# Mutating a nanobody against a Halobacillus DUF2007 protein

A tyrosine on a helix of the target, a DUF2007 domain-containing protein from Halobacillus, sits among several side chains of the starting nanobody. The complexes described here are computer models, so every structure and binding outcome is predicted rather than measured.

Target sequence (possibly one domain of the protein): MPIGNWFDQTQWELLFSTDDLNDYYGRLGTLKNEGIEVKTKTLSSGSAHGGGASIACIYQVFVRKPILHQASEALEM

Starting nanobody: QVQLQESGGGLVQAGGSLRLSCAASGRTFSINSMGWYRQAPGKERELVATIQSSGSTLYADSVRGRFTIARDNAKNTVYLQMNSLNPEDTAVYYCNAEAQTGDDGFLDAYWGQGTQVTVSS

The predicted pose of the binder on its target:
């Protein structure tokens, strides 16, 4: 078994990011129904411009590199 | 690792109310979201409600207006107030948390053991 394939198989690639929590959980549900393994991150900005109400959040979903095309097709991307 | 402990389930009449609690313990960098899923016999586990550390919430359509999720970040505890219960709400309710417990920036999902809610007509 080539060592390079081991490192490639552990690589997580960004599938999508969204600032819409409903979109985030909707798409996660689709990926779960297809049996697709995911990892996630949430990025938040601590800064607001003066009148800004809240911390902006970006929800990111990652998949293993070899299944990126499969995952994209499941989400119709 | 994170451990989640649910409480507050039980038997209640239709039209009644219950309040679920779930406390998280263990080592984490942060707990990004906490929430509730439920699973009725023979059905898949479904999202009921989730709340982010920011306070942002999402509810399943079937519970909107009847259930309220709230979070105490200082206690790492999430609550689900369930009002106007009907027999279709009968299920095992599972607490969920998405938390960063490693140093790679990724969130992992953690689950409680579940608490039974039974609504009689």
């Amino acid at each position: 078994m080539p060592i390079g394939n081991w490192f490639d198989q552990t690589q997580w690639e960004l599938l999508f990011s969204t600032d819409d929590l409903n979109d985030y959980y909707g798409r996660l549900g689709t990926l779960k129904n297809e049996g697709i393994e995911v990892k996630t991150k949430t990025l938040s900005s601590g800064s607001a411009h003066g009148g800004g109400a809240s911390i902006a959040c970006i929800y990111q979903v990652f998949v293993r590199k070899p299944i990126l095309h499969q995952a994209s097709e499941a989400l119709e991307m | 690792q994170v451990q989640l402990q649910e409480s507050g389930g039980g038997l209640v009449q239709a039209g009644g109310s219950l309040r679920l609690s779930c406390a998280a313990s263990g080592r984490t960098f942060s707990i990004n979201s906490m929430g509730w899923y439920r699973q009725a016999p023979g059905k898949e586990r479904e999202l009921v409600a989730t709340i982010q550390s920011s306070g942002s919430t999402l509810y399943a359509d079937s519970v909107r207006g009847r259930f309220t999720i709230a979070r105490d970040n200082a206690k790492n505890t999430v609550y689900l107030q369930m009002n106007s219960l009907n027999p279709e709400d009968t299920a095992v309710y599972y607490c969920n948390a998405e938390a960063q417990t490693g140093d790679d920036g990724f969130l992992d999902a953690y689950w409680g053991q579940g608490t039974q809610v039974t609504v009689s007509s």

Numbering runs sequentially along each chain, without an antibody scheme. The tyrosine is target Y25, met by binder L47, T50, Q52, L58 and E98. Nearby, the binder's CDR3 loop lies along the target strand running from K39 to T42. All mutations are in the binder, and each mutant is made from and compared with the template, the best design so far.

1. Do G105I and L107D reduce affinity for the target? Prediction: yes, they reduce it. In CDR3, I105 leans on target K41, which glycine only grazes. D107 keeps the backbone hydrogen bond to target T40 but gives up leucine's packing against T40 and K41. Binder E98 also loses its hydrogen bond to target Y25, and binder F106 its contact with K41. These losses seem to outweigh the gains, which include binder S54 reaching target I55.

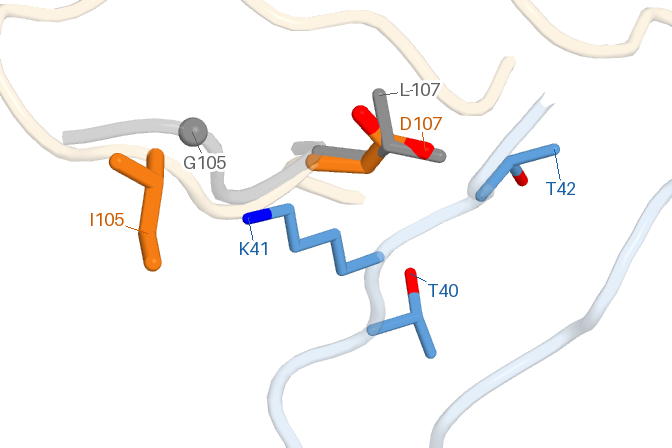
L107D and G105I beside target T40, K41 and T42, with old side chains gray, new ones orange and target residues blue. These views use one predicted model apiece and draw its polar contacts as dashes; some don't hold up in repeat predictions, and the text doesn't count them.

2. Are F106E and D108N affinity-enhancing, affinity-reducing or affinity-neutral? Prediction: strongly affinity-reducing. In the template's CDR3, F106 rests against target W12, K39, K41 and F62, and D108 forms a salt bridge with K39. The mutant cannot be placed reliably. Plausibly, glutamate is a poor substitute for a ring among aromatics and lysine stems, while asparagine lacks the bridge's charge.

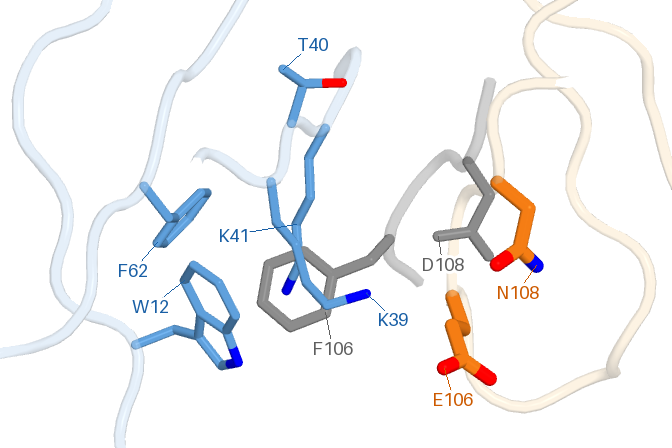
F106E and D108N, overlaid on the template's pose, near target W12, K39, K41 and F62.

3. Which binds more tightly, the E98R/D108V mutant or the template? Prediction: the template, by far. Its CDR3 acids E98 and D108 respectively hydrogen-bond to target Y25 and pair with target K39. The mutant has no dependable binding geometry. Removing these acids and adding arginine probably suits a lysine-bearing surface badly, though the two effects cannot be separated.

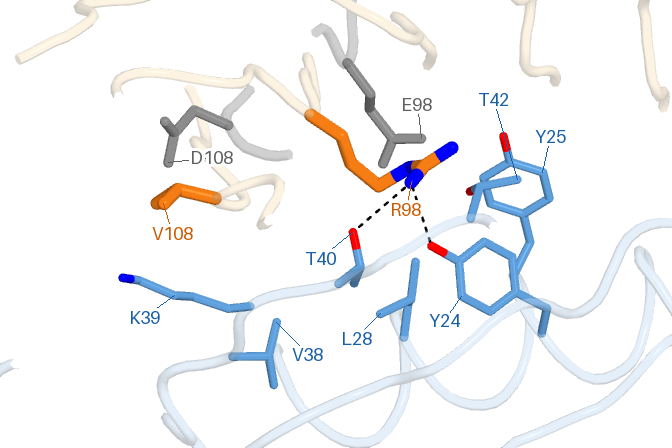
E98R and D108V with target Y24, Y25, K39 and T40.

4. Would dropping T50D/L107M from the panel mean missing a better binder? Prediction: no, binding declines. Template T50, in CDR2, touches and hydrogen-bonds to target Y25, while L107 lies against target T40 and K41. The mutant's placement is uncertain. Burying a charge beside the tyrosine ring may be costly, but methionine could share the blame.

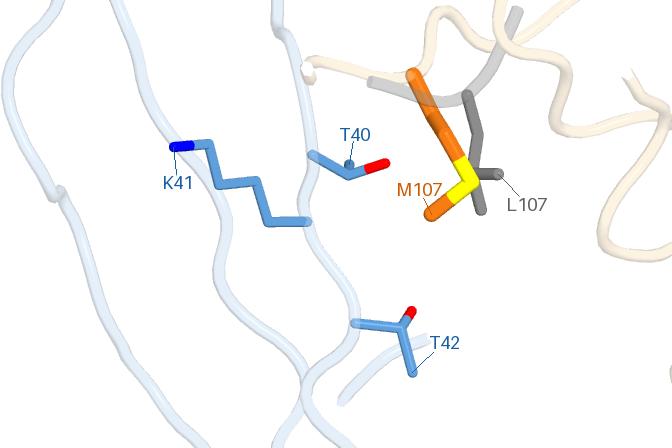
L107M beside target T40, K41 and T42.

5. Do S56D and F106D weaken binding? Prediction: yes, greatly. S56, in CDR2, only brushes target L21, whereas F106 has broad contact around target W12 and F62. No trustworthy complex emerges. Exchanging that ring for a short acid is the likelier cause, even with lysines nearby.

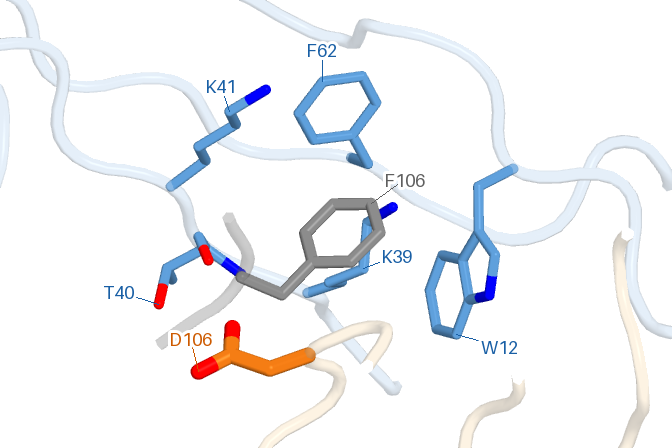
F106D among target W12, K39, K41 and F62.

6. How should N32L with F106V be categorised: enhancing, reducing or neutral? Prediction: sharply affinity-reducing. Template N32, in CDR1, hydrogen-bonds to target T42, which a leucine side chain cannot do. Valine keeps position 106 hydrophobic but may be too short to span target W12 and F62. With the mutant's pose unresolved, both explanations remain inferences.

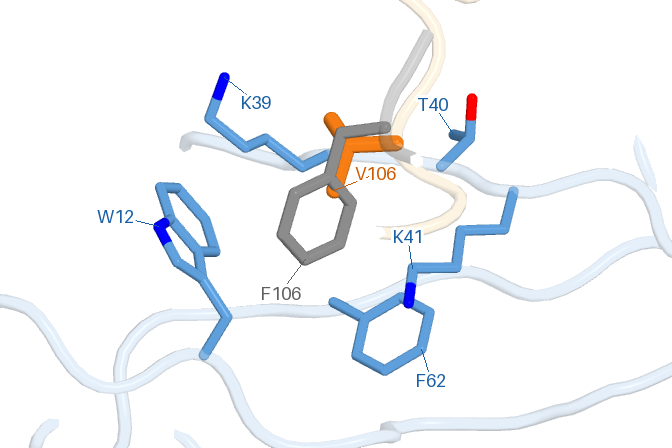
F106V, overlaid on the template's pose, near target W12, K39, K41 and F62.

7. Compare S56W/F106W with the template: which holds the target more tightly? Prediction: the template, by a wide margin. The mutant finds no convincing fit. Tryptophan may be too bulky for F106's place beside target W12 and F62, or it may crowd target L21, which serine 56 hardly reaches.

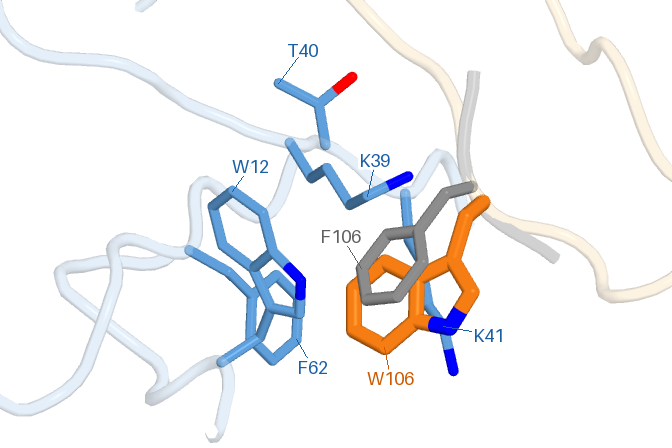
F106W among target W12, K39, K41 and F62.

8. Would leaving out D104F/G105E overlook a better binder? Prediction: no, this mutant binds less well. In CDR3, D104 has a marginal contact with target K41, and F104 has no lasting contact at all. E105 skims target T40 and K41 just as glycine does. The new side chains thus appear to add little, while binder T50 loses its hydrogen bond to target Y25.

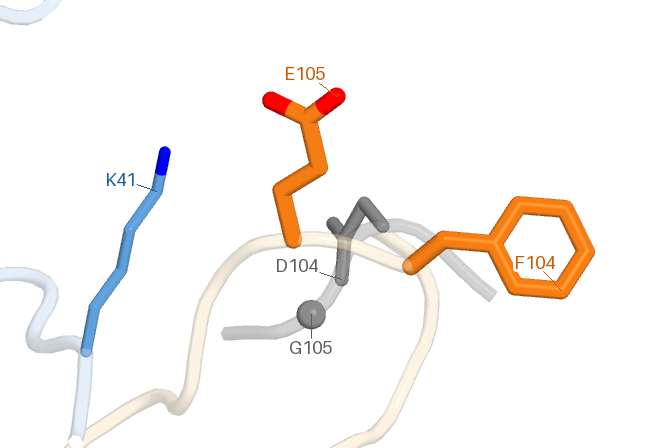
G105E and D104F near target K41.

9. Do F29L and L107N lower affinity? Prediction: no, they raise it. Position 29, in CDR1, has no consistent target contact before or after. N107 gives up leucine's packing against target K41, but keeps the backbone bond and packing at T40 and adds hydrogen bonds to T40 and T42. A neutral amide suits threonine hydroxyls, which may explain the gain, although F29L could act indirectly. Both mutations enter the template.

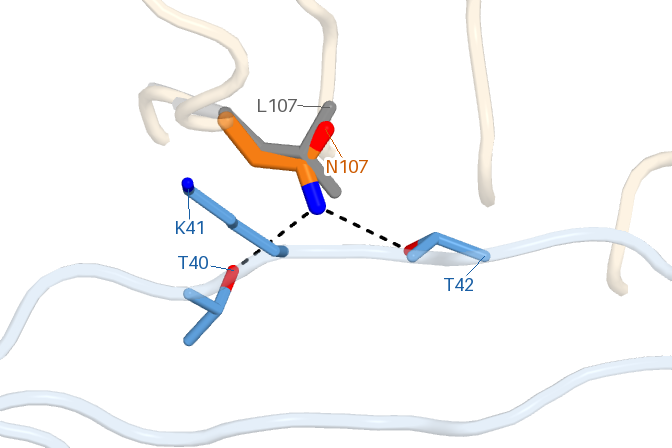
L107N beside target T40, K41 and T42.

10. Is L58A with N107Y affinity-enhancing, affinity-reducing or affinity-neutral? Prediction: affinity-enhancing. In CDR2, A58 still touches target L21 and N22 but no longer reaches Y25. Y107 retains the backbone bond and packing at target T40, without asparagine's extra hydrogen bonds. Binder S33 now meets target Y25, binder Y37 bonds to its backbone, and binder T50 loses its bond to it. Binder N32 trades packing for a hydrogen bond at target T42. The smaller alanine may let the nanobody settle differently around the helix, but neither mutation is tested alone. Both are carried forward.

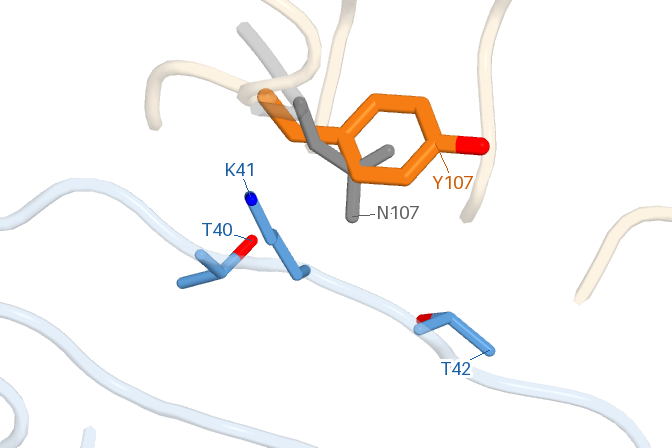
N107Y beside target T40, K41 and T42.

11. Which is the tighter binder, G105N/F106D or the template? Prediction: the template, by a long way. There, G105 only skirts target T40 and K41, while F106 sits against target K39, K41 and F62. The mutant yields no reliable complex. As in mutant 5, aspartate replaces the ring, making it the main suspect.

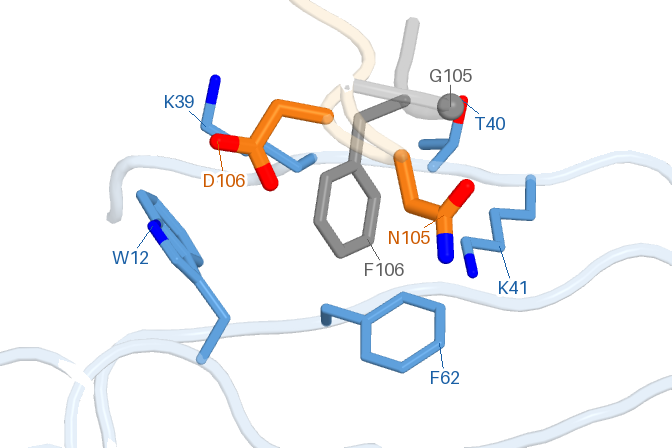
F106D and G105N, overlaid on the template's pose, near target W12, K39, K41 and F62.

12. Would discarding F106M/Y107S forfeit a better binder? Prediction: no, binding weakens. M106 touches target W12, K39 and F62 but misses K41. S107 preserves the backbone bond to target T40 without tyrosine's packing. Despite some gains elsewhere, binder S33, Q52 and A58 lose contacts with target Y25, Y59 and N22, respectively. A flexible chain and a small serine seem to replace the two rings only in part.

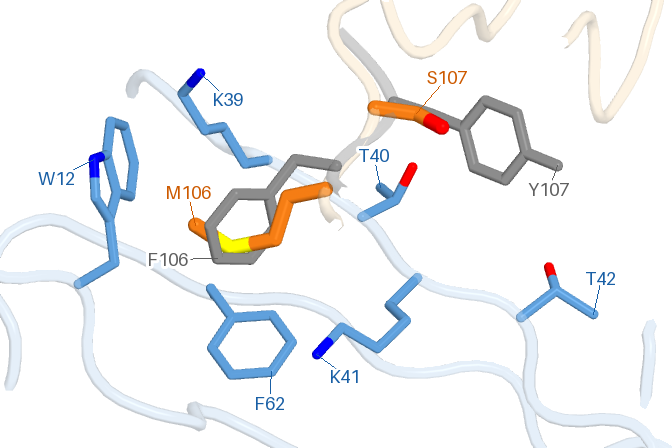
F106M and Y107S with target W12, K39, T40, K41 and F62.

13. Do N32G and Q52K reduce affinity? Prediction: yes, severely. In the template, N32 hydrogen-bonds to target T42, and Q52, in CDR2, to target Y25 and Y59. The mutant's position on the target is unresolved. Glycine removes an amide, and lysine may bring an unpaired charge between the tyrosines; either could be responsible.

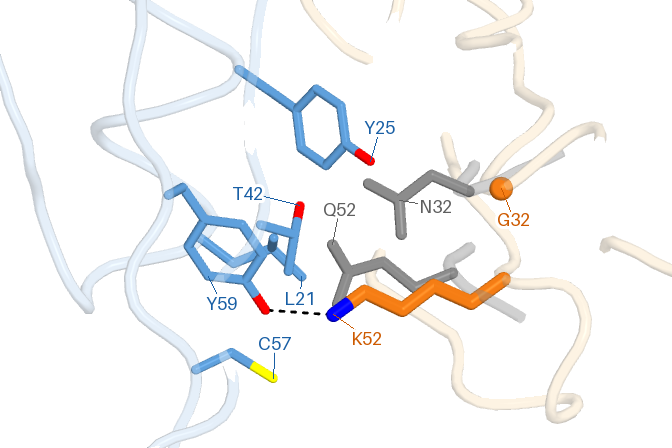
Q52K and N32G with target L21, Y25, T42 and Y59.

14. Categorise F106V/Y107S: does it enhance affinity, reduce it or leave it unchanged? Prediction: it reduces affinity greatly. The rings that meet target F62 and T40 are gone, and no credible pose remains. Mutant 12 has the same template and the same serine, so this pair isolates position 106: valine fares worse than methionine, probably because its short, branched side chain cannot reach as far.

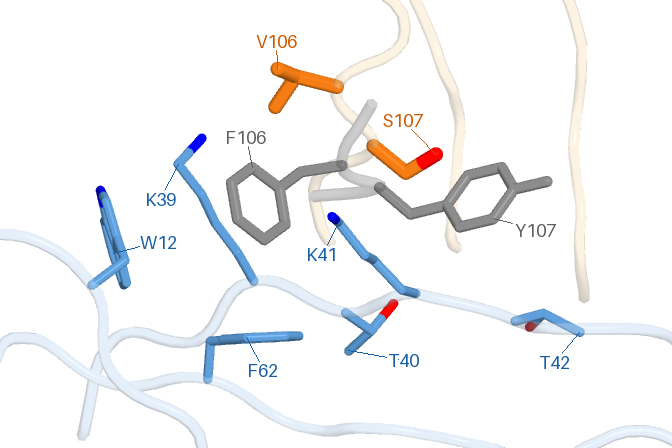
F106V and Y107S, overlaid on the template's pose, near target W12, K39, T40 and F62.

15. Between T101V/A109L and the template, which binds more tightly? Prediction: the mutant. Both positions are in CDR3, and 101 makes no persistent target contact with either side chain. A109 just grazes target V38, whereas L109 nestles against V38 and L28. Binder E44 also gains contact with target N33, and binder Q52 with target Y25. Covering the hydrophobic patch is the likeliest benefit, though T101V may contribute. This mutant becomes the template.

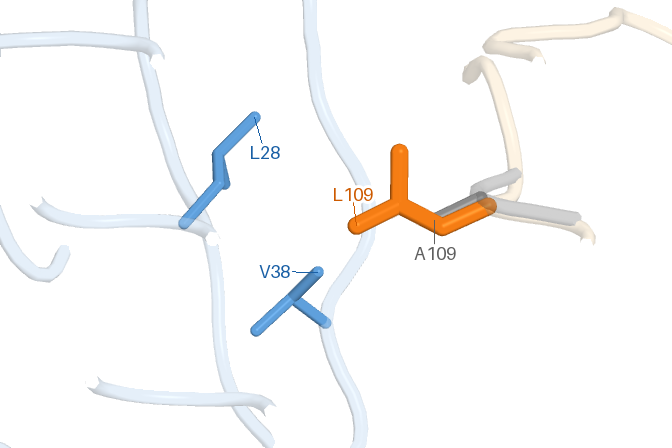
A109L beside target L28 and V38.

16. Would omitting Q52M/S56I mean passing over a better binder? Prediction: no, it binds about the same. M52 loses glutamine's hydrogen bonds to target Y25 and Y59, stays against Y59 and joins I56 in touching target L21. Binder A58 slips off target N22. New hydrophobic contact seems to offset the lost polar bonds, and the template stays.

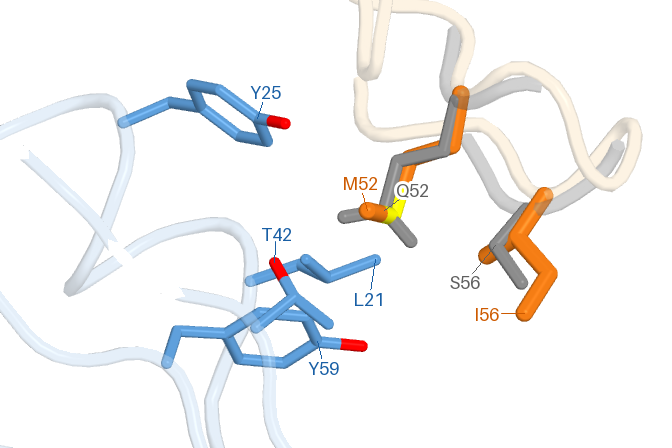
Q52M and S56I with target L21, Y25 and Y59.

17. Do F106Y and Y107F weaken binding? Prediction: no, they leave it about as it is. Y106 meets target W12, K39, K41 and F62 just as phenylalanine does, and F107 keeps the backbone bond and packing at target T40. Binder E98 loses its packing against target Y25. The rings appear to matter more than the hydroxyl. The template is unchanged.

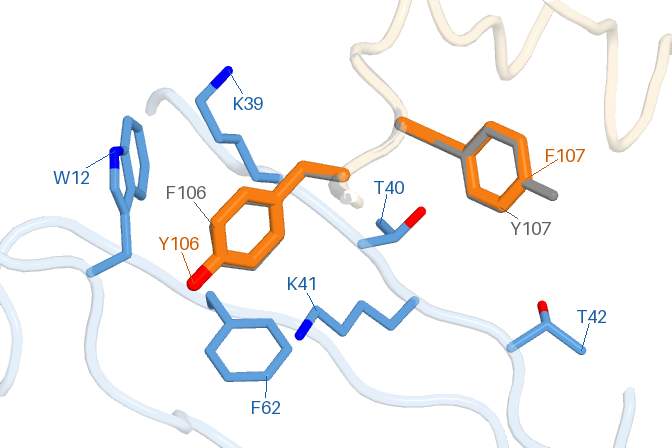
F106Y and Y107F with target W12, K39, T40, K41 and F62.

18. Are T57I and F106Y enhancing, reducing or neutral for affinity? Prediction: affinity-neutral. In CDR2, position 57 remains at the fringe of target L21, and Y106 reproduces phenylalanine's contacts. With essentially the same interface, neither mutation is kept.

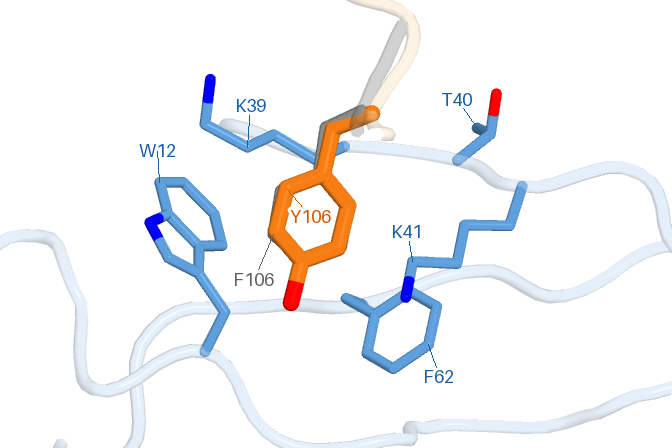
F106Y among target W12, K39, K41 and F62.

19. Compare G105N/F106Y with the template: which binds better? Prediction: neither; they look equivalent. N105, like glycine, scarcely reaches target T40 and K41. Y106 holds target K39, K41 and F62 but loses W12, and binder Q52 loses packing against target Y25. The template stands. This tolerance of G105N further implicates F106D in mutant 11, although the templates differ.

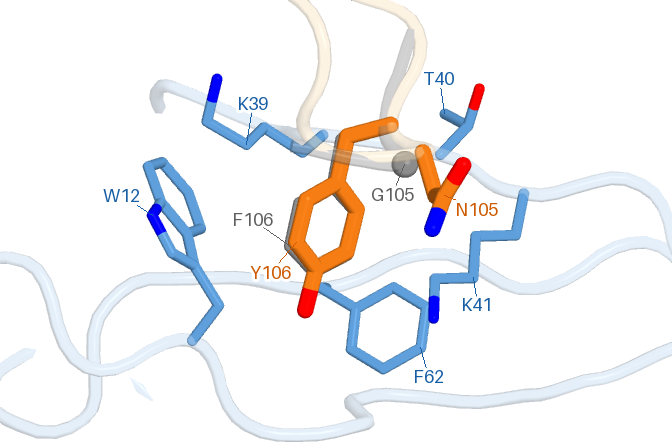
F106Y and G105N near target W12, K39, K41 and F62.

The best design overall is mutant 15, which differs from the start by F29L, L58A, T101V, L107Y and A109L. It is predicted to bind far better than the start, with a confidently modelled interface.

Final nanobody: QVQLQESGGGLVQAGGSLRLSCAASGRTLSINSMGWYRQAPGKERELVATIQSSGSTAYADSVRGRFTIARDNAKNTVYLQMNSLNPEDTAVYYCNAEAQVGDDGFYDLYWGQGTQVTVSS

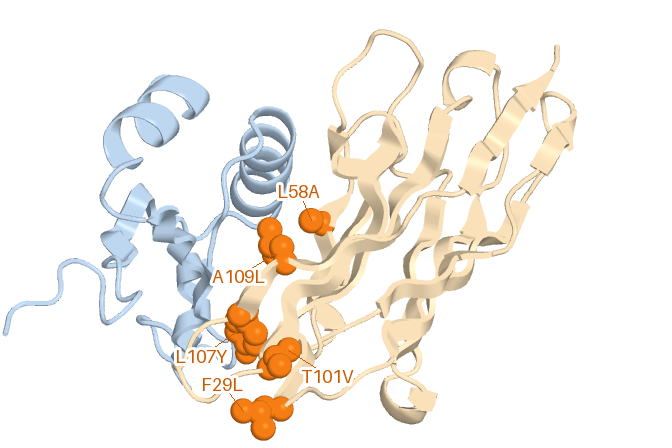
The whole final complex, with the target pale blue, the binder pale orange and side chains that differ from the start as orange spheres.

Against this target, the predictions favor phenylalanine or tyrosine at binder position 106, next to target W12, K39, K41 and F62. Position 107 bonds to target T40 through its backbone and does best with a side chain that also rests against T40, such as tyrosine or phenylalanine. Leucine at 109 suits target L28 and V38, and the acids D104 and D108 pair with target K39.

Around target Y25, the predictions favor hydrogen-bonding side chains at binder 33, 37 and 98, threonine at 50 and alanine at 58. Binder 52 accepts glutamine, or methionine alongside I56, and binder N32 supplies a hydrogen bond to target T42.

The predictions most clearly disfavor acids or valine at 106. Methionine or tryptophan there, aspartate or serine at 107, new charges at 50, 52 or 98, and the loss of N32 or D108 also accompany weaker predicted binding, though always with a second mutation that may share the cause.